# Changing a nanobody against a DUF4476 protein

Target sequence: MRGAWMLLVMGSLWGQSCIVASMSEVEFNYFRMEVASQSIESSRIALLKAVLPEHCLSAAQLRDLLWTLDYESSRVEVLRFAADRVYNPATLHEILEPLFTTESGKREFERWWEKWQKSRSKK

Starting nanobody (VHH): EVQLVESGGGLVQPGGSLRLSCAASGVISNIFASGWFRQAPGKGREFVATHSRRGNTDRTNYADSVKGRFTISRDNAGNSVYLQMNSLRAEDTAVYYCLFVERRGVYFPRYIVYWGQGTQVTVSS

The predicted pose of the binder on its target:
């Protein structure tokens, strides 16, 4: 009885908030390598968007996944999609900033950061 | 050999609706997720929606541009995925591609992404 209810409750908690990374180091490394092995960027994005909603990530793990993407626009796209899956969000700006070196990439990243911080503070 | 076949595209007026269907013609032993992307002329493929099932819990995700207007669903067997598109706008004009993500392996899982051939949706007055 408690096991079934706990599974439903845990599933809801994972879907609503993150408190710890949900992949082991080994599992994460293999997933990252699988994303990197996709030959076209749209497949990398598709795999990330299919898998990341089921997991919780550290900021460093998200960084490493975003590094698999060739374009800074793709990095912002996935960041917007997955940021709420990060359990240590206070470190996101510092950890992710190096991923954005072009003027347009920096602008999109900072615009996202400002907007996302406002949405989080209202919760 | 797995092939994905989309159907349900066409020409529709602004404010109208379409229902896209996608069926896999082959064996995908463990469908981890399914979804829809779209590609407008001169642009890259854009995320529209994903559906995944973990145990008895379904999870859906939508692009901000389609939230509240589009609904993704999947049949019980998971061999087909659907996209109900309501309140269509000119900006929804694109080729729509379905996808399935297969997960293989227990200890070292591998993910295989299958893409459909695309179905044209045109929203024009």
């Amino acid at each position: 009885m408690r096991g079934a209810w706990m599974l439903l409750v845990m599933g809801s908690l994972w879907g609503q908030s993150c408190i710890v990374a949900s992949m082991s180091e080994v599992e994460f490394n293999y997933f990252r390598m699988e994303v990197a092995s996709q030959s076209i960027e749209s497949s990398r994005i598709a795999l990330l968007k299919a898998v990341l909603p089921e997991h919780c990530l550290s900021a460093a793990q998200l960084r490493d996944l975003l590094w698999t993407l060739d374009y800074e626009s793709s990095r912002v796209e996935v960041l917007r999609f997955a940021a709420d899956r990060v359990y240590n969000p206070a470190t996101l700006h510092e950890i992710l900033e190096p991923l954005f070196t072009t003027e347009s990439g920096k602008r999109e990243f900072e615009r996202w950061w400002e907007k996302w911080q406002k949405s989080r503070s209202k919760k | 050999e797995v092939q994905l076949v989309e159907s349900g595209g066409g020409l529709v007026q602004p404010g109208g609706s379409l229902r896209l269907s996608c069926a896999a013609s082959g064996v995908i032993s463990n469908i981890f997720a399914s979804g829809w992307f779209r590609q407008a002329p001169g642009k890259g493929r854009e995320f529209v929606a994903t559906h995944s099932r973990r145990g008895n819990t379904d999870r859906t995700n939508y692009a901000d541009s389609v939230k509240g207007r589009f609904t993704i669903s999947r049949d019980n067997a998971g061999n087909s995925v659907y996209l109900q598109m309501n309140s269509l706008r000119a900006e929804d004009t694109a080729v729509y591609y379905c996808l399935f993500v297969e997960r293989r392996g227990v200890y070292f899982p591998r993910y295989i992404v299958y893409w459909g051939q695309g179905t044209q949706v045109t929203v024009s007055s």

The target was a DUF4476 domain-containing protein from a Bacteroidota bacterium. The site was mostly helical, mixing nonpolar residues (F31, I45, A46, L47, A50, V51) with acidic ones (E27, E34), and loops supplied Q38, I40, P53 and E54. The nanobody met it with its three CDR loops and part of its framework.

All structures and effects on binding were predicted computationally, and none was measured. Each design was compared with the baseline, the best design up to that point. Changes always refer to the binder, and numbering is sequential along each chain, without an antibody scheme.

## 1. V113->T

V113 in CDR3 only grazed target Q38, S43 and L47. With threonine, computed binding held level, so valine stayed. T113 hydrogen-bonded to Q38 and leaned on L47, but binder Y111 lost contact with L47, possibly offsetting the gains.

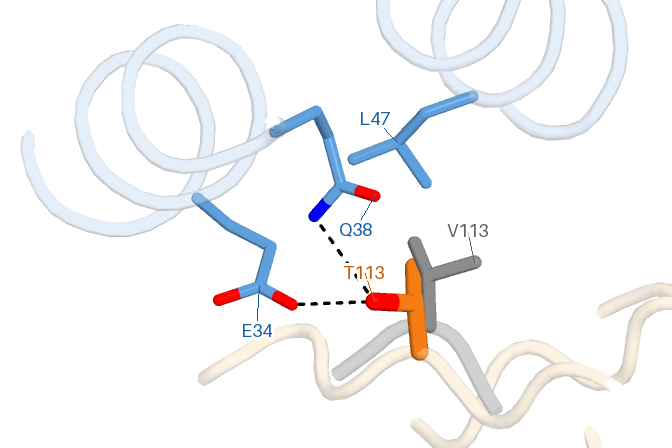
V113->T near target E34, Q38 and L47, with the old binder overlaid on the new pose (old side chain gray, new orange, target residues blue). Here and below, any dashes link polar atoms that lie close in one sampled model; the text goes by what most predictions agree on, which may be fewer bonds.

## 2. S52->D/R59->K/F108->V

In CDR2, S52 hydrogen-bonded to target E54, while R59 formed a salt bridge with E54 and held the backbone and ring of P53. F108 in CDR3 rested on target V26 and Y30. Computed binding went down, and the changes were dropped. No reliable pose emerged. Aspartate may have repelled E54, but the three changes could not be separated.

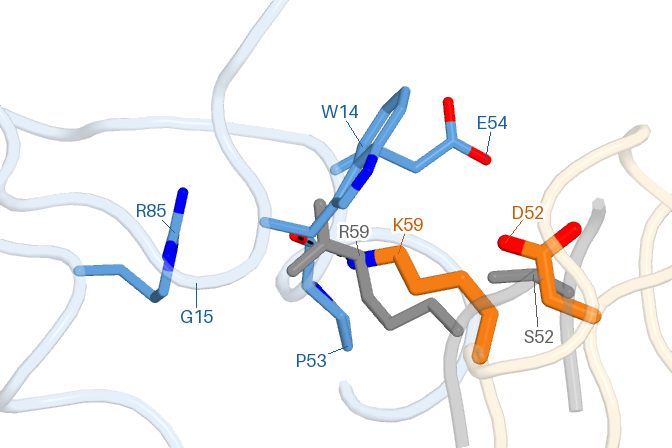
R59->K and S52->D, with target P53, E54 and R85.

## 3. F32->L/F108->Y/Y111->V

F32 in CDR1 lay against target V51 and E54, F108 against V26 and Y30, and Y111 in CDR3 against F31, E34, L47 and V51. Computed binding fell sharply, leaving the baseline in place. The binder could not be placed with confidence, perhaps because smaller side chains at 32 and 111 covered too little nonpolar surface.

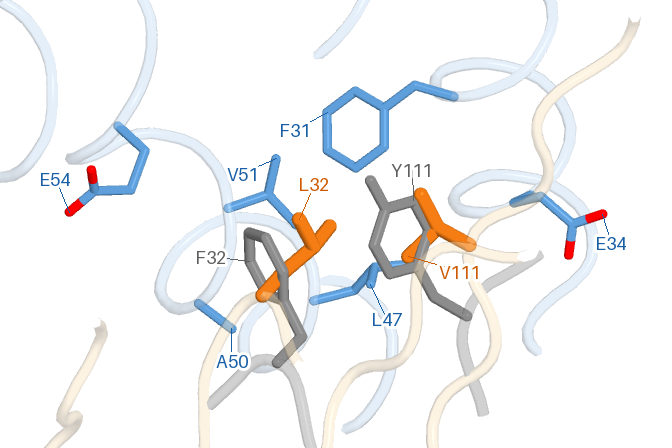
Y111->V and F32->L, with target F31, E34, L47, V51 and E54.

## 4. R103->Y

R103 in CDR3 had no lasting contact with the target. The change left computed binding about the same and was not kept. Tyrosine found no partner either, although binder P109 now touched target E27.

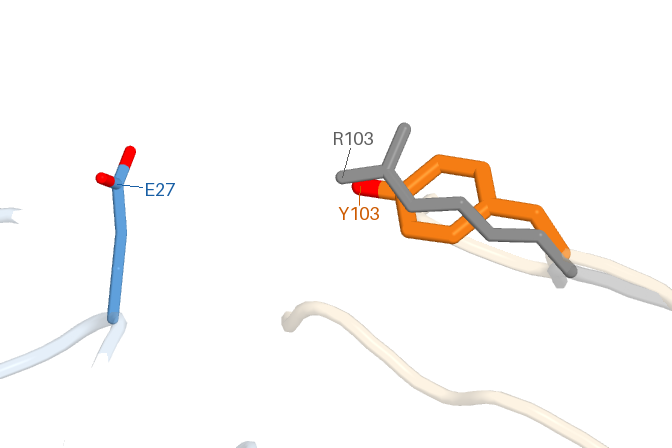
R103->Y, with target E27.

## 5. F32->Y/F108->Y/Y111->K

These were again the aromatics facing target V51 and E54 (F32), V26 and Y30 (F108), and the patch around F31 and L47 (Y111). A large drop in computed binding ruled the set out. The pose was uncertain. Lysine would be costly to bury on that patch, though it was not tested alone.

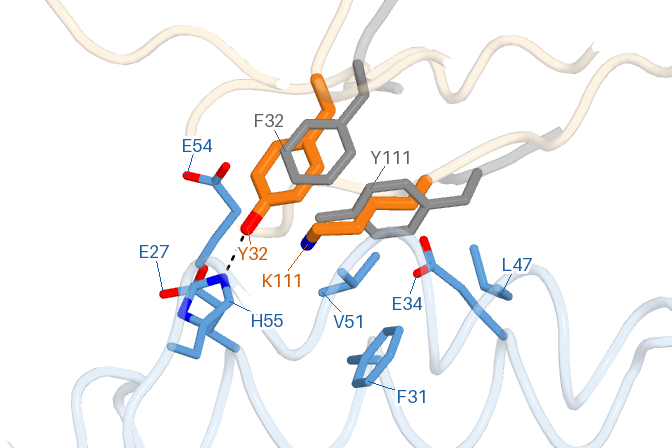
Y111->K and F32->Y, with target F31, E34, L47, V51 and E54.

## 6. F32->E

F32, which touched target V51 and E54, was now changed by itself. Computed binding went up, and this became the baseline. E32 retained only the V51 contact. Binder R54 reached target E54, Y111 made a backbone hydrogen bond to E34, and V113 met S43, while S52 lost its hydrogen bond and F47 left F81. The benefit may have come from this resettling more than from glutamate itself.

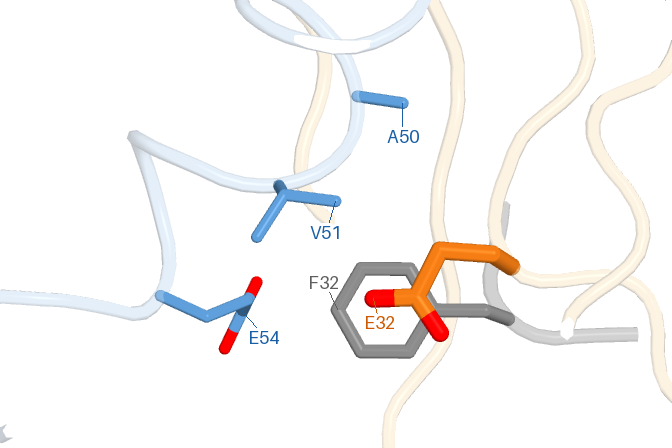
F32->E, with target A50, V51 and E54.

## 7. S34->T

Binder S34 in CDR1 made no steady contact with the target. Threonine sent computed binding down and was discarded. It made no contact either, but binder F37, R45 and R110 lost contacts with target I45, S42 and E34, respectively. The added methyl group may have disturbed the binder's own packing.

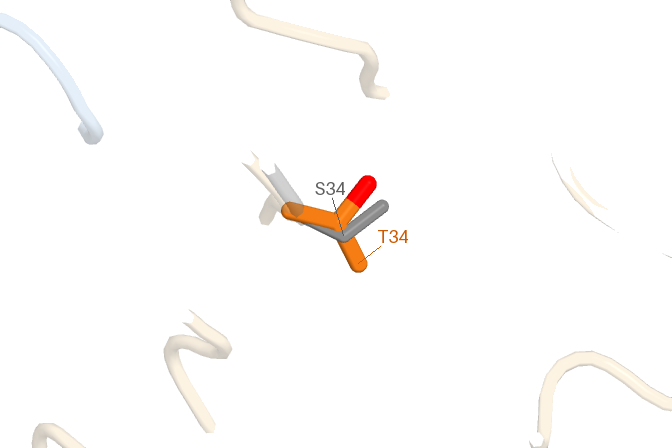
S34->T, with the old binder overlaid on the new pose and no target residue close enough to draw.

## 8. S52->R

By now S52 only brushed target E54. Computed binding rose with arginine, which was carried forward. R52 lay along target A50 and P53 and took over the salt bridge to E54 from binder R59. Its long, positively tipped chain probably suited a nonpolar surface ending in an acid.

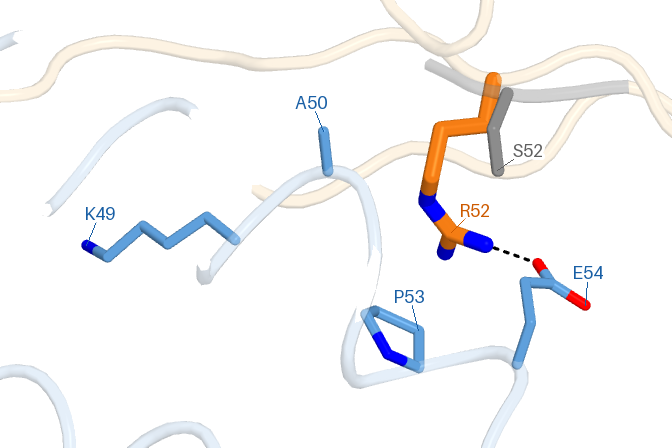
S52->R, with target K49, A50, P53 and E54.

## 9. Y111->F

Y111 covered target F31, E34, L47 and V51, with a backbone hydrogen bond to E34. Removing its hydroxyl brought computed binding down steeply, so tyrosine stayed. F111 kept all those contacts, leaving the loss unexplained.

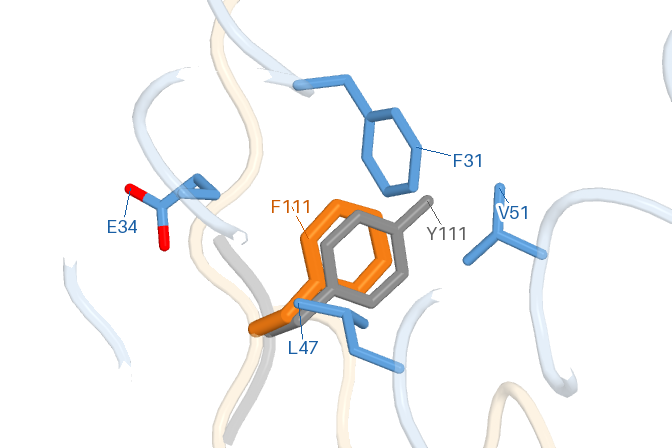
Y111->F, with target F31, E34, L47 and V51.

## 10. P109->R

P109 in CDR3 had only glancing contact with target E34. Computed binding dropped a long way, and proline was retained. Arginine came no closer to engaging E34, and binder F108 lost target E27. Proline restricts the backbone and may have held the loop in shape.

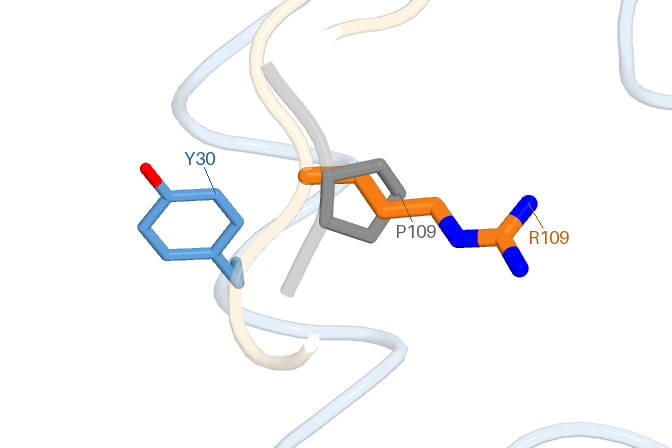
P109->R, with target Y30.

## 11. R54->V/V101->I/Y107->I

Binder R54 in CDR2 formed a salt bridge with target E54. In CDR3, V101 touched target A50 and Y107 skimmed E27. Together the changes raised computed binding and gave a new baseline. V54 still touched E54, I101 rested on A46 and L47, and I107 remained peripheral. Binder Y111 gained a backbone hydrogen bond to Q38 and W115 reached I40, while E32 and A33 loosened from V51 and A50. Better nonpolar filling was a plausible cause, but no single change could be credited.

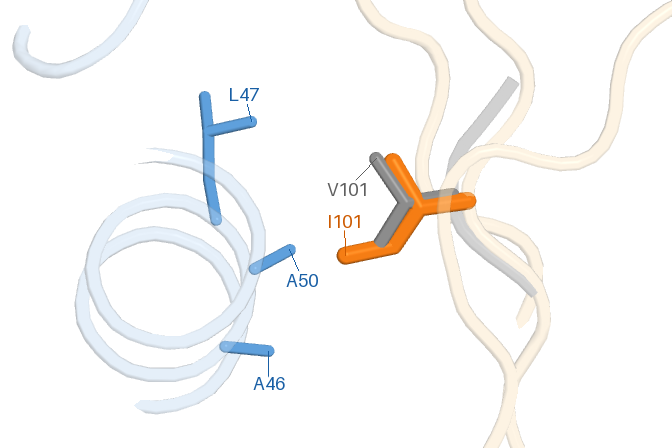
V101->I, with target A46, L47 and A50.

## 12. E32->F

E32 now barely reached target A50 and V51. Restoring phenylalanine made no clear difference to computed binding, so glutamate stayed. The ring contacted both residues, but binder R52 lost A50 and P53, and V54 lost target E54. This apparent trade suggested that the preference at 32 depended on its neighbors.

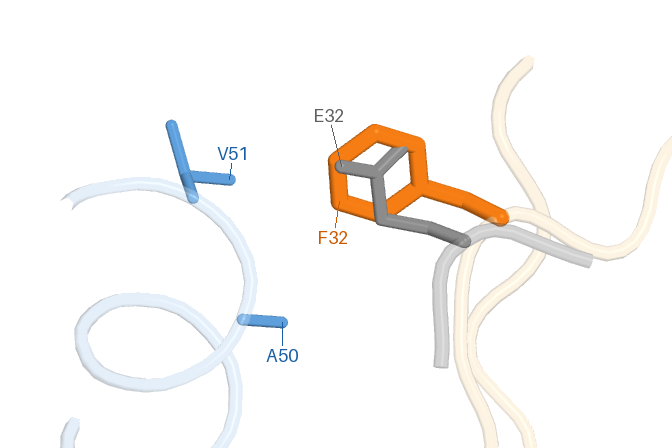
E32->F, with target A50 and V51.

## 13. Y111->D

Y111 still covered target F31, E34, L47 and V51, its backbone bonded to E34 and Q38. Computed binding plunged, and the change was rejected. No dependable pose was found. A short acid probably left the nonpolar patch bare and repelled E34.

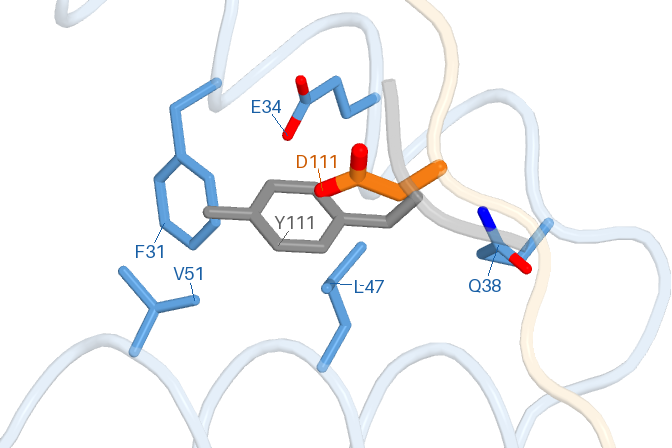
Y111->D, with target F31, E34, Q38, L47 and V51.

## 14. F108->Y/P109->T/Y111->L

F108 lay on target V26, E27 and Y30, P109 grazed E34, and Y111 covered its usual patch. Computed binding declined, and the baseline stood. Y108 shifted toward F31 and V51 and hydrogen-bonded to H55, while T109 met Y30. L111 lacked the V51 contact and Q38 bond, and binder R110 and W115 lost contacts with E34 and I40. The rearranged loop apparently fitted less well overall.

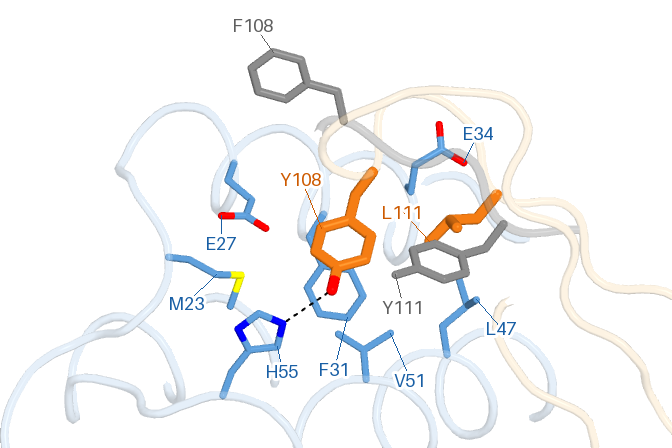
F108->Y and Y111->L, with target E27, F31, E34, L47, V51 and H55.

## 15. F108->M

F108, on target V26, E27 and Y30, was next changed alone. Computed binding hardly moved, and phenylalanine remained. Methionine kept V26 and Y30, suggesting that nonpolar bulk mattered more here than an aromatic ring.

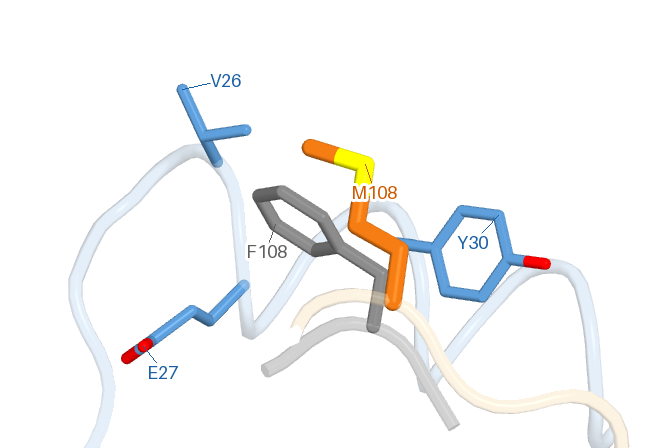
F108->M, with target V26, E27 and Y30.

## 16. R103->M

R103 still had no steady partner on the target. With methionine, computed binding went down, so arginine stayed. M103 made no contact, and binder W115 lost target I40. Since tyrosine had been tolerated earlier, charge alone was an unlikely explanation, and the cause remained unclear.

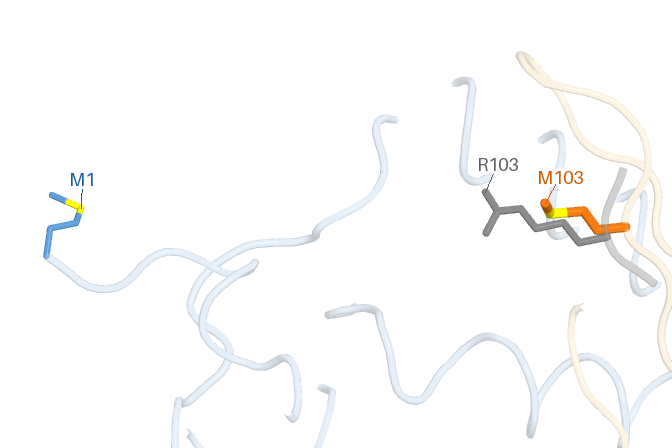
R103->M, with target M1.

## 17. R110->F

R110 in CDR3 lay against target E34 and formed a salt bridge with it. Computed binding sank heavily, and the change was set aside. Phenylalanine scarcely reached E34, and binder Y111 lost its backbone bond to Q38. The charge pair had probably helped anchor the loop.

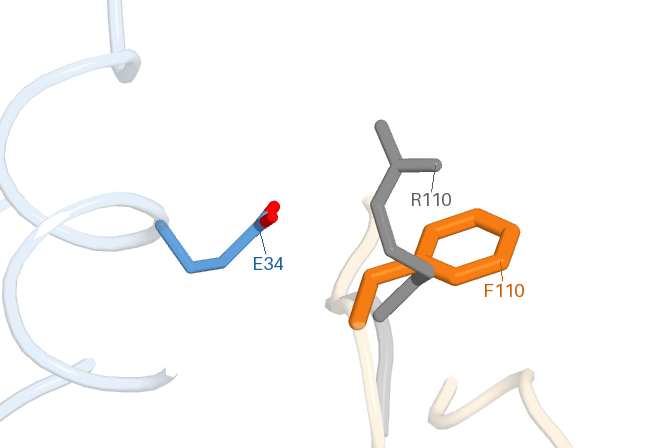
R110->F, with target E34.

## 18. E32->Q/A33->V/R103->S

In CDR1, E32 brushed target A50 and V51 and A33 brushed A50, while R103 had no regular contact. Computed binding went down by a wide margin, and the baseline held. Q32 and S103 had no steady partners. V33 pressed on A50, while binder R52 lost A50, F37 lost S42, and W115 traded I40 for A46. Valine may have crowded the interface, but its effect was not isolated.

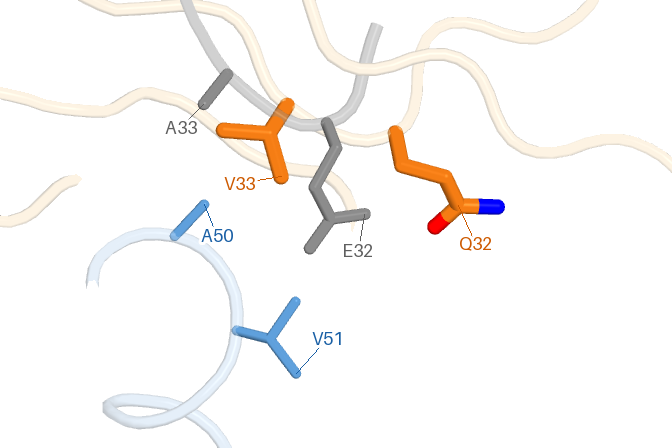
A33->V and E32->Q, with target A50 and V51.

## The final binder and what the target wants

Design 11 was the best overall, carrying F32->E/S52->R/R54->V/V101->I/Y107->I. Its computed binding was far above the starting nanobody's, and its interface was predicted with confidence.

Final sequence: EVQLVESGGGLVQPGGSLRLSCAASGVISNIEASGWFRQAPGKGREFVATHRRVGNTDRTNYADSVKGRFTISRDNAGNSVYLQMNSLRAEDTAVYYCLFIERRGVIFPRYIVYWGQGTQVTVSS

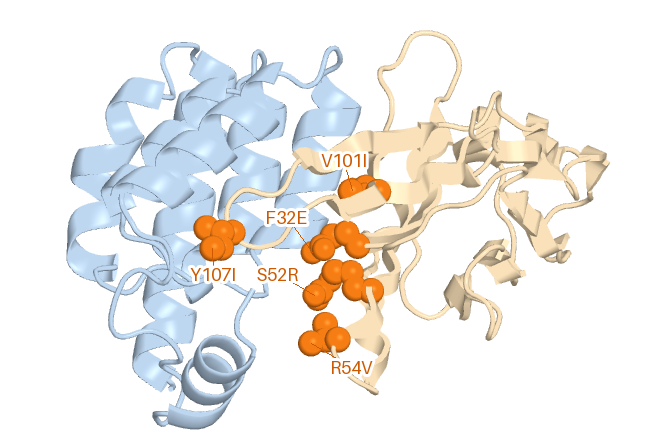
The final complex, with the target pale blue, the binder pale orange and side chains that differ from the start as orange spheres.

The predictions favored a CDR3 with tyrosine at 111 over target F31, L47 and V51, where even phenylalanine fell short. They favored proline at 109 and a sizable nonpolar residue, phenylalanine or methionine, at 108 against target V26 and Y30. Arginines at 110 and 52 suited the target's acids E34 and E54, respectively.

Isoleucine at 101 fitted target A46 and L47, although it was only tested alongside V54 and I107. Framework residues F37, R45, F47, N61 and W115 covered target I40 through K49 and F81, but were never varied. Binder positions 32 and 113 allowed some freedom.

The predictions argued against replacing Y111, removing the charge at 110, or putting arginine at 109. They also disfavored threonine at 34 and methionine at 103, even though neither position steadily touched the target.